# Antibody Fv variants against the putative HTH-type transcriptional regulator YybR

The target is YybR from Methanobrevibacter: MNNDKKAGKCPMELAMELISRKWVIQILRDMFFRKKRFNEFKDGKSNLSNKVLSNCLKEMEENGLISRNSDENNQSIDYTLTDKGKKLNKVIYELAMFTLTTDLGNDFYDDETKIELENIFKNTLINNY

The starting Fv, numbered sequentially along each chain, is: VH: QVQLVQSGAEVKKPGASVKVSCKASGYGLVFLKIHWVRQAPGQGLEWMGYIGFSDGITKYAQNFQDRVTMTRDTSISTAYMELSRLRSDDTAVYYCARGDFLSENFYAMDYWGQGTTVTVSS VL: DIVMSQSPSSLSASVGDRVTITCKSSQSLLKSRRNKNFLAWYQQKPGKSPKLLIYWADKLESGVPDRFSGSGSGTDFTLTISSLQPEDFATYYCQQFYSLYTFGQGTKLEIK

Predicted complex (target, then binder):
Amino acid sequence: MNNDKKAGKCPMELAMELISRKWVIQILRDMFFRKKRFNEFKDGKSNLSNKVLSNCLKEMEENGLISRNSDENNQSIDYTLTDKGKKLNKVIYELAMFTLTTDLGNDFYDDETKIELENIFKNTLINNY
Amino acid sequence: QVQLVQSGAEVKKPGASVKVSCKASGYGLVFLKIHWVRQAPGQGLEWMGYIGFSDGITKYAQNFQDRVTMTRDTSISTAYMELSRLRSDDTAVYYCARGDFLSENFYAMDYWGQGTTVTVSS
Amino acid sequence: DIVMSQSPSSLSASVGDRVTITCKSSQSLLKSRRNKNFLAWYQQKPGKSPKLLIYWADKLESGVPDRFSGSGSGTDFTLTISSLQPEDFATYYCQQFYSLYTFGQGTKLEIK
């Protein structure tokens, strides 16, 4: 059954099954930038409800992209990238570079900000991996 | 919740320097920019500059360019603002504030420190 | 340098009033490709740090009551409080982030 579902699929289609849901790429980005708590993923995302975020994190865990970790008292819950999830680092990087190196970002980012963001994304996603 | 915790009040003489610290407390957020904003007694807010927390790149307001130095220590999540050659009109509350590039409000200052009072008197 | 001018410098109002505060910039804060105005509004109570209310001229920050709203485009911007509450007596600042950062001089809102 599962083999039949994957037969004949382009590698891009297999990857898209894991990452095409709204917010998945943004949450992966946040985790590469060391966010790990539920409320940290909501920060700065005005259209992200608790229900949508909870469902998104559950799906990402089921797909093996992240792990949900609790301390021994269940007082805090952290979400971290798995080794599989970490392999998406260059995908996040190239999405950012598309915006920063094309005219898409020109009306939003000045030249100093583009350079700053290029350095931040490169150091976080490429040089540290 | 993210908080920015600043060092305590300072009393300085004219001609001295002051270095104010701003520590991010809470869980490890990446700060794109730490802004420094001051407010003289009874006056409005005045932007002094920012430092990019990850790369250390600074941008200063023109009237502070020759007297201000902003630095950071990523290992302890702390930014610093140093103002040299102090004058009596540098008496103010100095705030740090965050701009987080991961949020929709990136260019705005969404979290502020509690402020550090610096008094410059002879 | 972009100069930000607020009007009025101070005003008195009663609880329940509708209040408007204006902010003018010396040049347009609109980047037309994104249709974005590079303007924020802040609230500051005596002895407290400023608090972000509005960004992108009209976007409400998370946790800010919906009686606050921002409007305007280009050079003319307005902060509106639809029904003034006791906790809204404060000083309000506009701030441009189009080129570096400049605050308006502030508008003090006092109880009548």

All structures and binding outcomes described here are computational predictions, not measurements.

## VL Y55F

VL Y55, a framework residue, only grazes target S46. The Y55F candidate's affinity is estimated to be close to that of its parent, the starting Fv, which is retained. VL F55 makes no steady contact, suggesting that the hydroxyl contributes little.

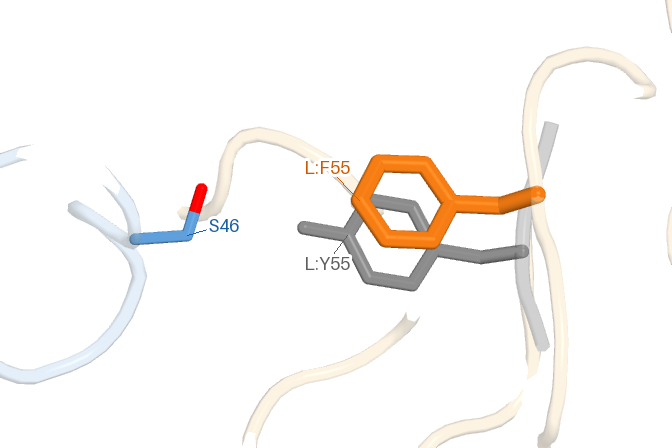
VL Y55F near target S46, with the old side chain gray, the new one orange and the target blue. The close-ups each come from a single predicted structure, whose polar contacts are dashed; the description keeps to bonds found in a majority of the models.

## VH V30W/F101M/Y111K

VH V30 in CDR-H1 rests on target F33. In CDR-H3, VH F101 contacts target L117 and I120, and VH Y111 brushes target D43. Together the changes leave predicted binding where it was and are not kept. VH W30 skims target I120, VH M101 meets target E116 and L117, and VH K111 stays marginal. Opposing effects could be cancelling.

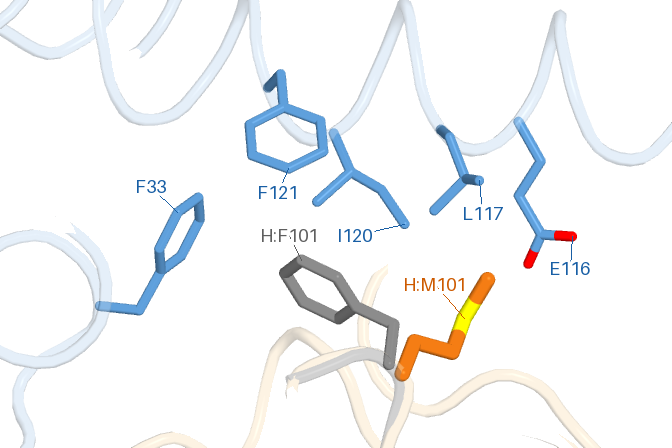
VH F101M with target F33, E116, L117, I120 and F121.

## VH S103T

VH S103 in CDR-H3 lies against target G44. S103T likely ties with the parent on predicted binding and is set aside. Threonine keeps the same contact, so the added methyl group appears to be tolerated.

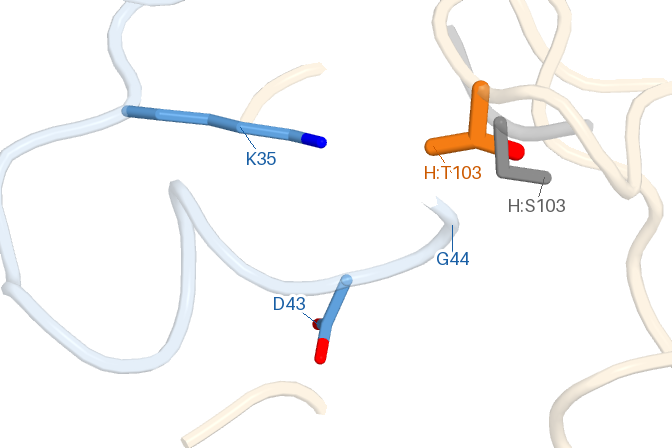
VH S103T with target K35, D43 and G44.

## VL R34I

VL R34 in CDR-L1 touches target L104 and F108 and hydrogen-bonds to the L104 backbone. The R34I form is predicted to perform better than the parent and replaces it. Isoleucine sits against target D107 and F108, and VH I57 gains contact with target E112. An uncharged side chain may suit the ring of target F108 better than a flexible, charged one.

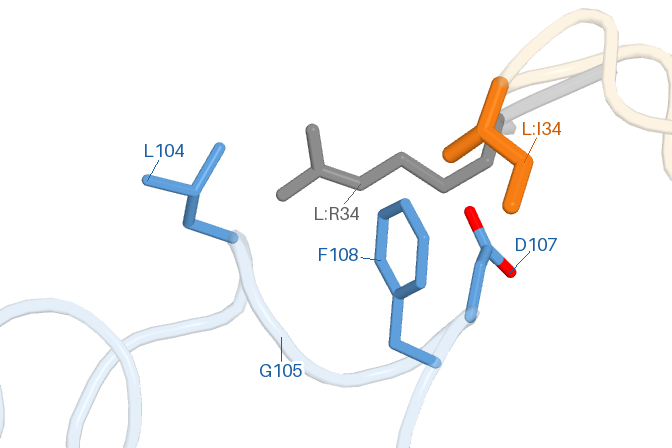
VL R34I with target L104, G105, D107 and F108.

## VH E104P

VH E104 in CDR-H3 makes a backbone-to-backbone hydrogen bond with target G44 and also bonds to the backbone and side chain of target S46. Computationally, E104P binds less favorably than the parent and is dropped. Proline keeps only a faint contact with target G44. Its rigid ring and missing amide hydrogen probably hinder the pairing of the two loops.

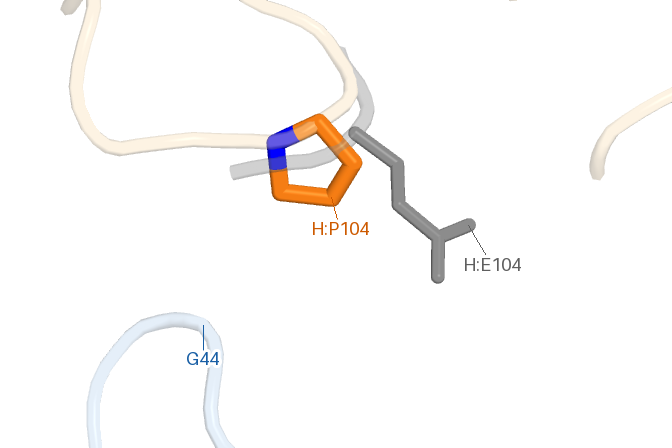
VH E104P near target G44, with the parent superimposed on the new pose.

## VH E104L/Y107F

VH E104 bonds to target G44 and S46, while VH Y107, also in CDR-H3, contacts target F108 and hydrogen-bonds to its backbone. Estimated affinity is close to that of the parent, which stays. VH L104 rests on target G44, VH F107 meets target F108 and Y109, and VL R33 gains a bond to the target D103 backbone. These contacts may offset the lost hydrogen bonds.

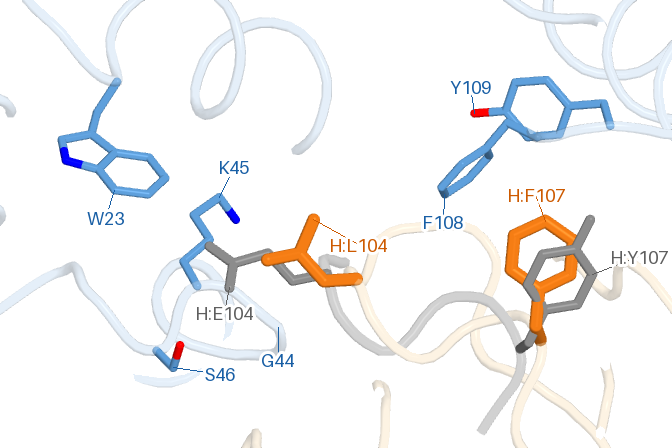
VH E104L/Y107F with target G44, K45, S46, F108 and Y109.

## VH E104K/Y111E

VH E104 engages the target G44–S46 loop, and VH Y111 hardly reaches target D43. The pair shifts predicted binding sharply for the worse and is discarded. The complex cannot be modelled reliably, so no new contacts can be assigned. Placing lysine near target K45 could cause repulsion, as could glutamate near target D43, but neither change is tested alone.

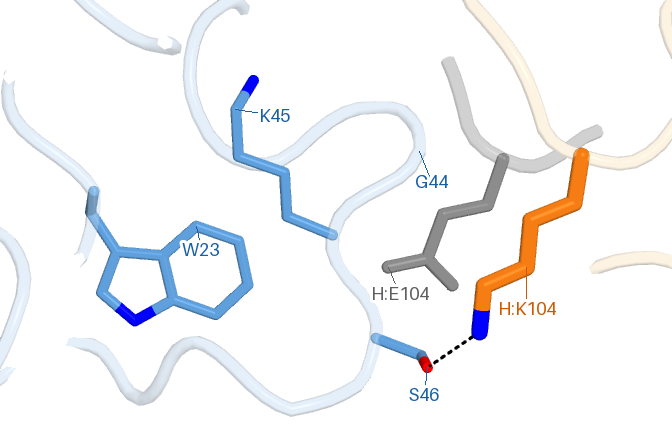
VH E104K with target W23, G44, K45 and S46.

## VH L102Y

VH L102 in CDR-H3 leans on target R29. L102Y is predicted to tie with the parent and is not adopted. Tyrosine spans target R29, D30, F33 and K35 and hydrogen-bonds to D30, while VH E104 loses its bond to the target S46 backbone. The site seems to have room for a ring without rewarding it.

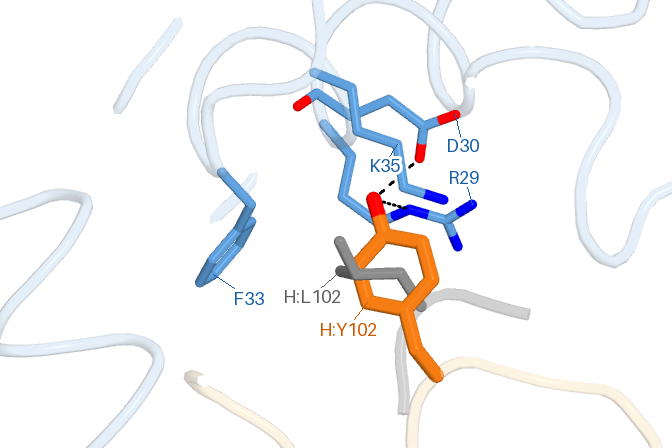
VH L102Y with target R29, D30, F33 and K35.

## VH K33H

VH K33 in CDR-H1 hydrogen-bonds to target T113 and forms a salt bridge with target E116. The K33H form performs better in the prediction and becomes the parent. Histidine hydrogen-bonds to target E116, and VH I57 loses contact with target E112. These contacts do not explain the gain.

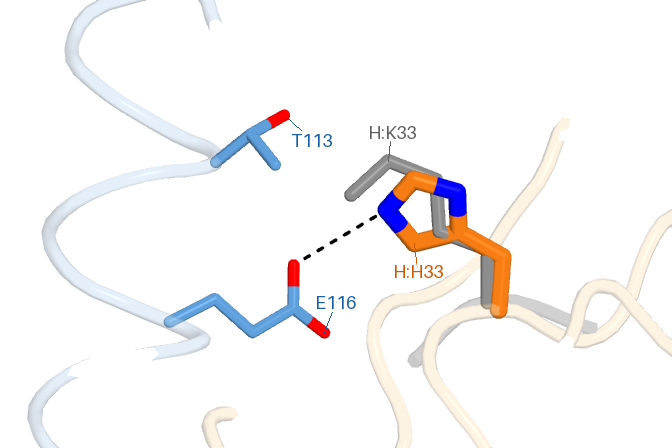
VH K33H with target T113 and E116.

## VH F31M/D55L

VH F31 in CDR-H1 grazes target I120, and VH D55 in CDR-H2 sits against the similarly charged target E116. The candidate is computed to bind more favorably than the parent, and both changes carry forward. VH M31 contacts target F33, I120 and F121, VH L55 lies along target E116 and N119, and VH Y27 gains a hydrogen bond to target D43. Relief of repulsion and added nonpolar packing are both plausible causes and cannot be separated.

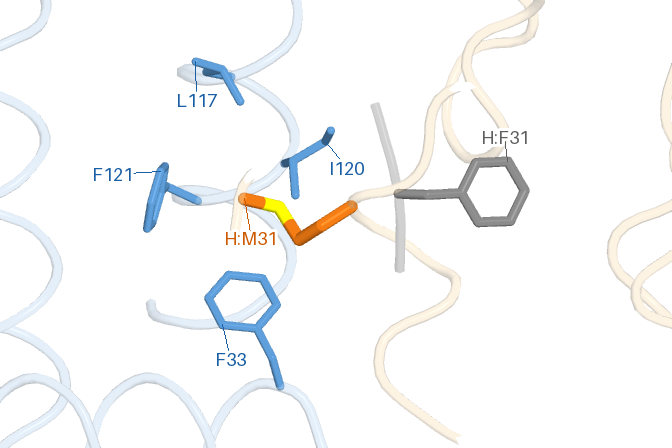
VH F31M with target F33, L117, I120 and F121.

## VH M31T/F101L and VL K59G

VH M31 touches target F33, I120 and F121, and VH F101 now touches target T113 and L117. VL K59 in CDR-L2 hydrogen-bonds to target S46. Estimated affinity is higher than that of the parent, and this candidate takes its place.

VH T31 retains only target F33, VH L101 retains target L117, and VL G59 has no stable contact. Meanwhile VH L102 reaches target F121, and VH L55 reaches target I115. Smaller side chains may let their neighbors settle against the helix, although no single change can be credited.

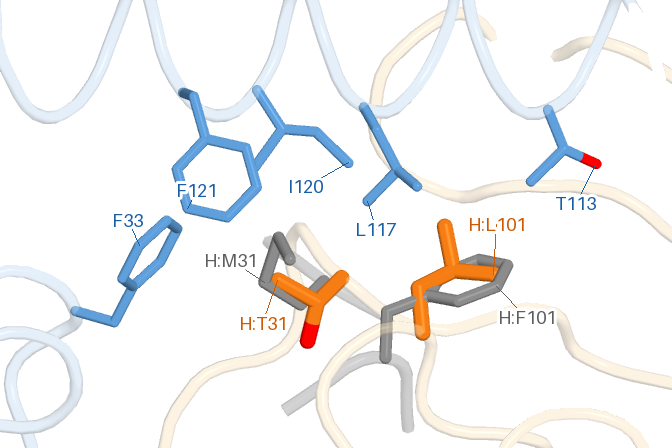
VH M31T/F101L with target F33, T113, L117, I120 and F121.

## VH L101M

VH L101 rests on target L117. L101M leaves predicted binding about where it was, so leucine stays. Methionine keeps that contact and adds target E116, suggesting that either nonpolar side chain covers this patch adequately.

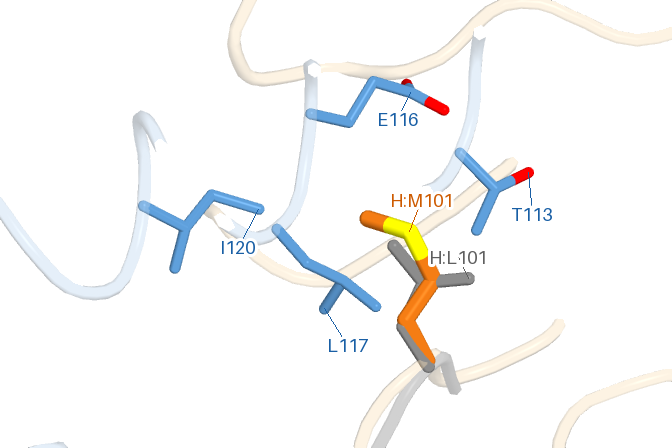
VH L101M with target T113, E116, L117 and I120.

## VL I34Y

VL I34 contacts target D107 and F108. The prediction for I34Y is a likely tie, and the parent stands. Tyrosine keeps both contacts and bonds to the backbone of target L104, D107 and F108. VL R33, however, loses its salt bridge with target D107, which may cancel any benefit.

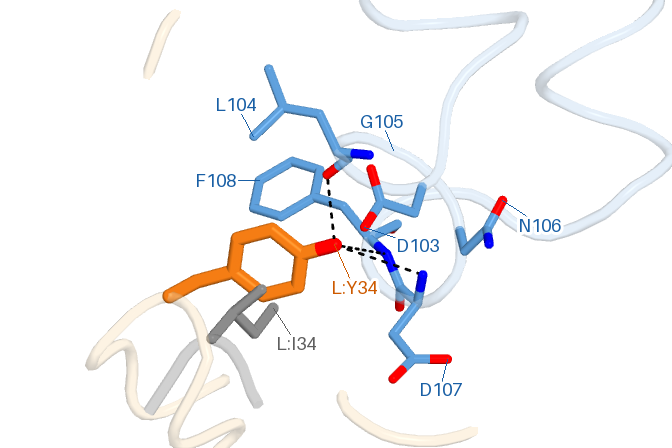
VL I34Y with target residues D103 through F108.

## VH L101F/L102E

VH L101 touches target L117, and VH L102 lies against target R29, F33 and F121. This form is predicted to perform far worse than the parent and is dropped. VH F101 spreads over target L117, I120 and F121. VH E102 forms a salt bridge with target K35 but loses leucine's packing and approaches the acidic target D30. Because earlier parents carry VH F101, the glutamate is the likelier cause, though it is not tested alone.

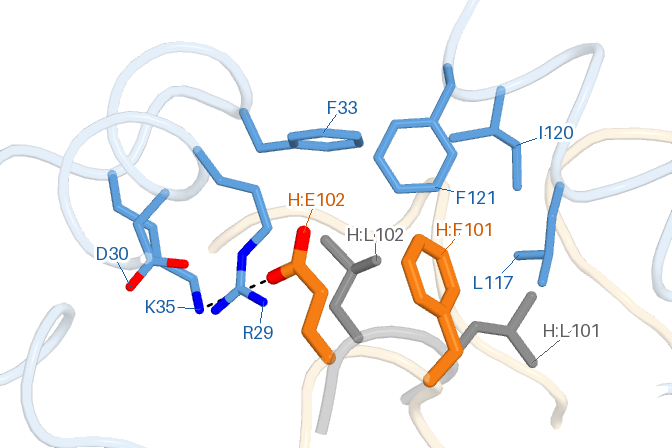
VH L101F/L102E with target R29, D30, F33, K35, L117, I120 and F121.

## VH H33R

VH H33 touches and hydrogen-bonds to target E116. Computationally, H33R binds comparably to the parent, which is retained. Arginine bonds to target T113 and forms a salt bridge with target E116, much as the original lysine does. Positive charge alone is therefore unlikely to explain lysine's poorer showing.

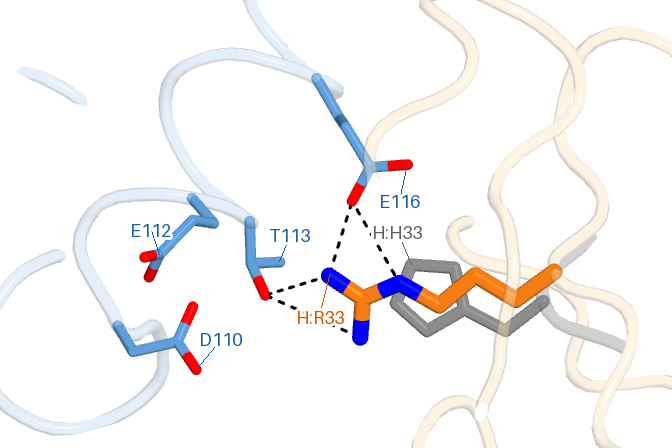
VH H33R with target D110, E112, T113 and E116.

## VH T31F

VH T31 contacts target F33. The T31F candidate's affinity is estimated to be lower than that of the parent, so threonine stays. Phenylalanine covers target F33, L117, I120 and F121, but VH L102 loses target F33 and F121. The ring probably competes with that leucine for the same surface.

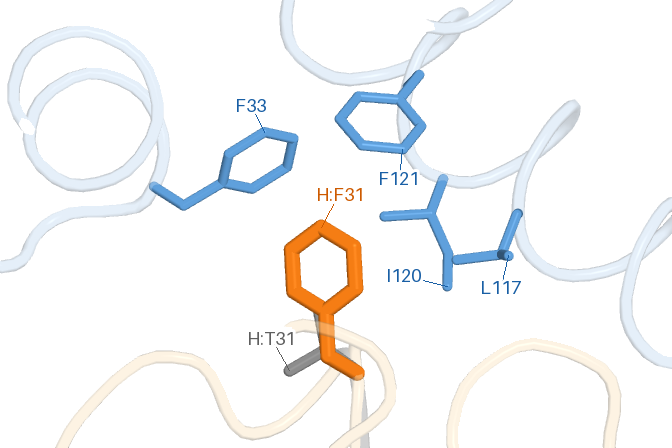
VH T31F with target F33, L117, I120 and F121.

## VH F31T/K33H/D55L/F101L and VL R34I/K59G

The best design combines these changes. It is predicted to bind far better than the starting Fv, and its interface is modelled with confidence.

Its sequence is: VH: QVQLVQSGAEVKKPGASVKVSCKASGYGLVTLHIHWVRQAPGQGLEWMGYIGFSLGITKYAQNFQDRVTMTRDTSISTAYMELSRLRSDDTAVYYCARGDLLSENFYAMDYWGQGTTVTVSS VL: DIVMSQSPSSLSASVGDRVTITCKSSQSLLKSRINKNFLAWYQQKPGKSPKLLIYWADGLESGVPDRFSGSGSGTDFTLTISSLQPEDFATYYCQQFYSLYTFGQGTKLEIK

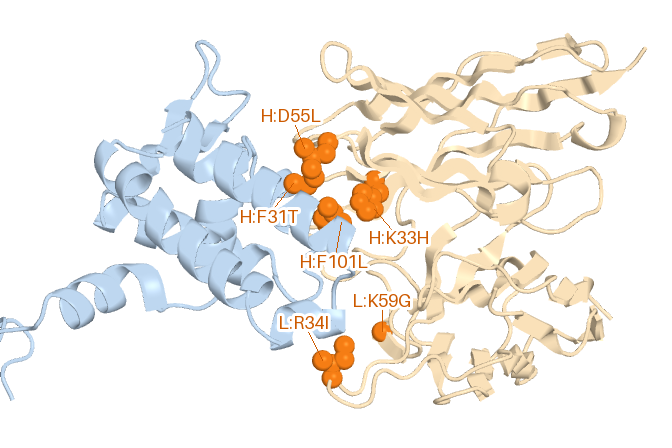
The final complex, with the target pale blue, the Fv pale orange and side chains that differ from the start as orange spheres.

The predictions favor nonpolar coverage of target F33, L117, I120 and F121, with leucine or methionine at VH 101, leucine at VH 102 (tyrosine ties in an earlier parent) and a small neighbor such as threonine at VH 31. Around target E116, they favor histidine or arginine as a hydrogen-bond donor at VH 33 and, on the evidence of a paired change, leucine over aspartate at VH 55. Nearby, VH K59 pairs with target D110 and E112.

Target F108 is best served by isoleucine or tyrosine at VL 34, alongside VH F106, VH Y107 and VL W56, while VL R33 pairs with target D107. VH E104 holds the target G44–S46 loop, although leucine is tolerated there together with VH Y107F.

The predictions disfavor proline at VH 104, phenylalanine at VH 31, and the charge-altering pairs VH E104K/Y111E and VH L101F/L102E. Extra contacts bring no predicted gain in several candidates where a neighboring residue loses its own.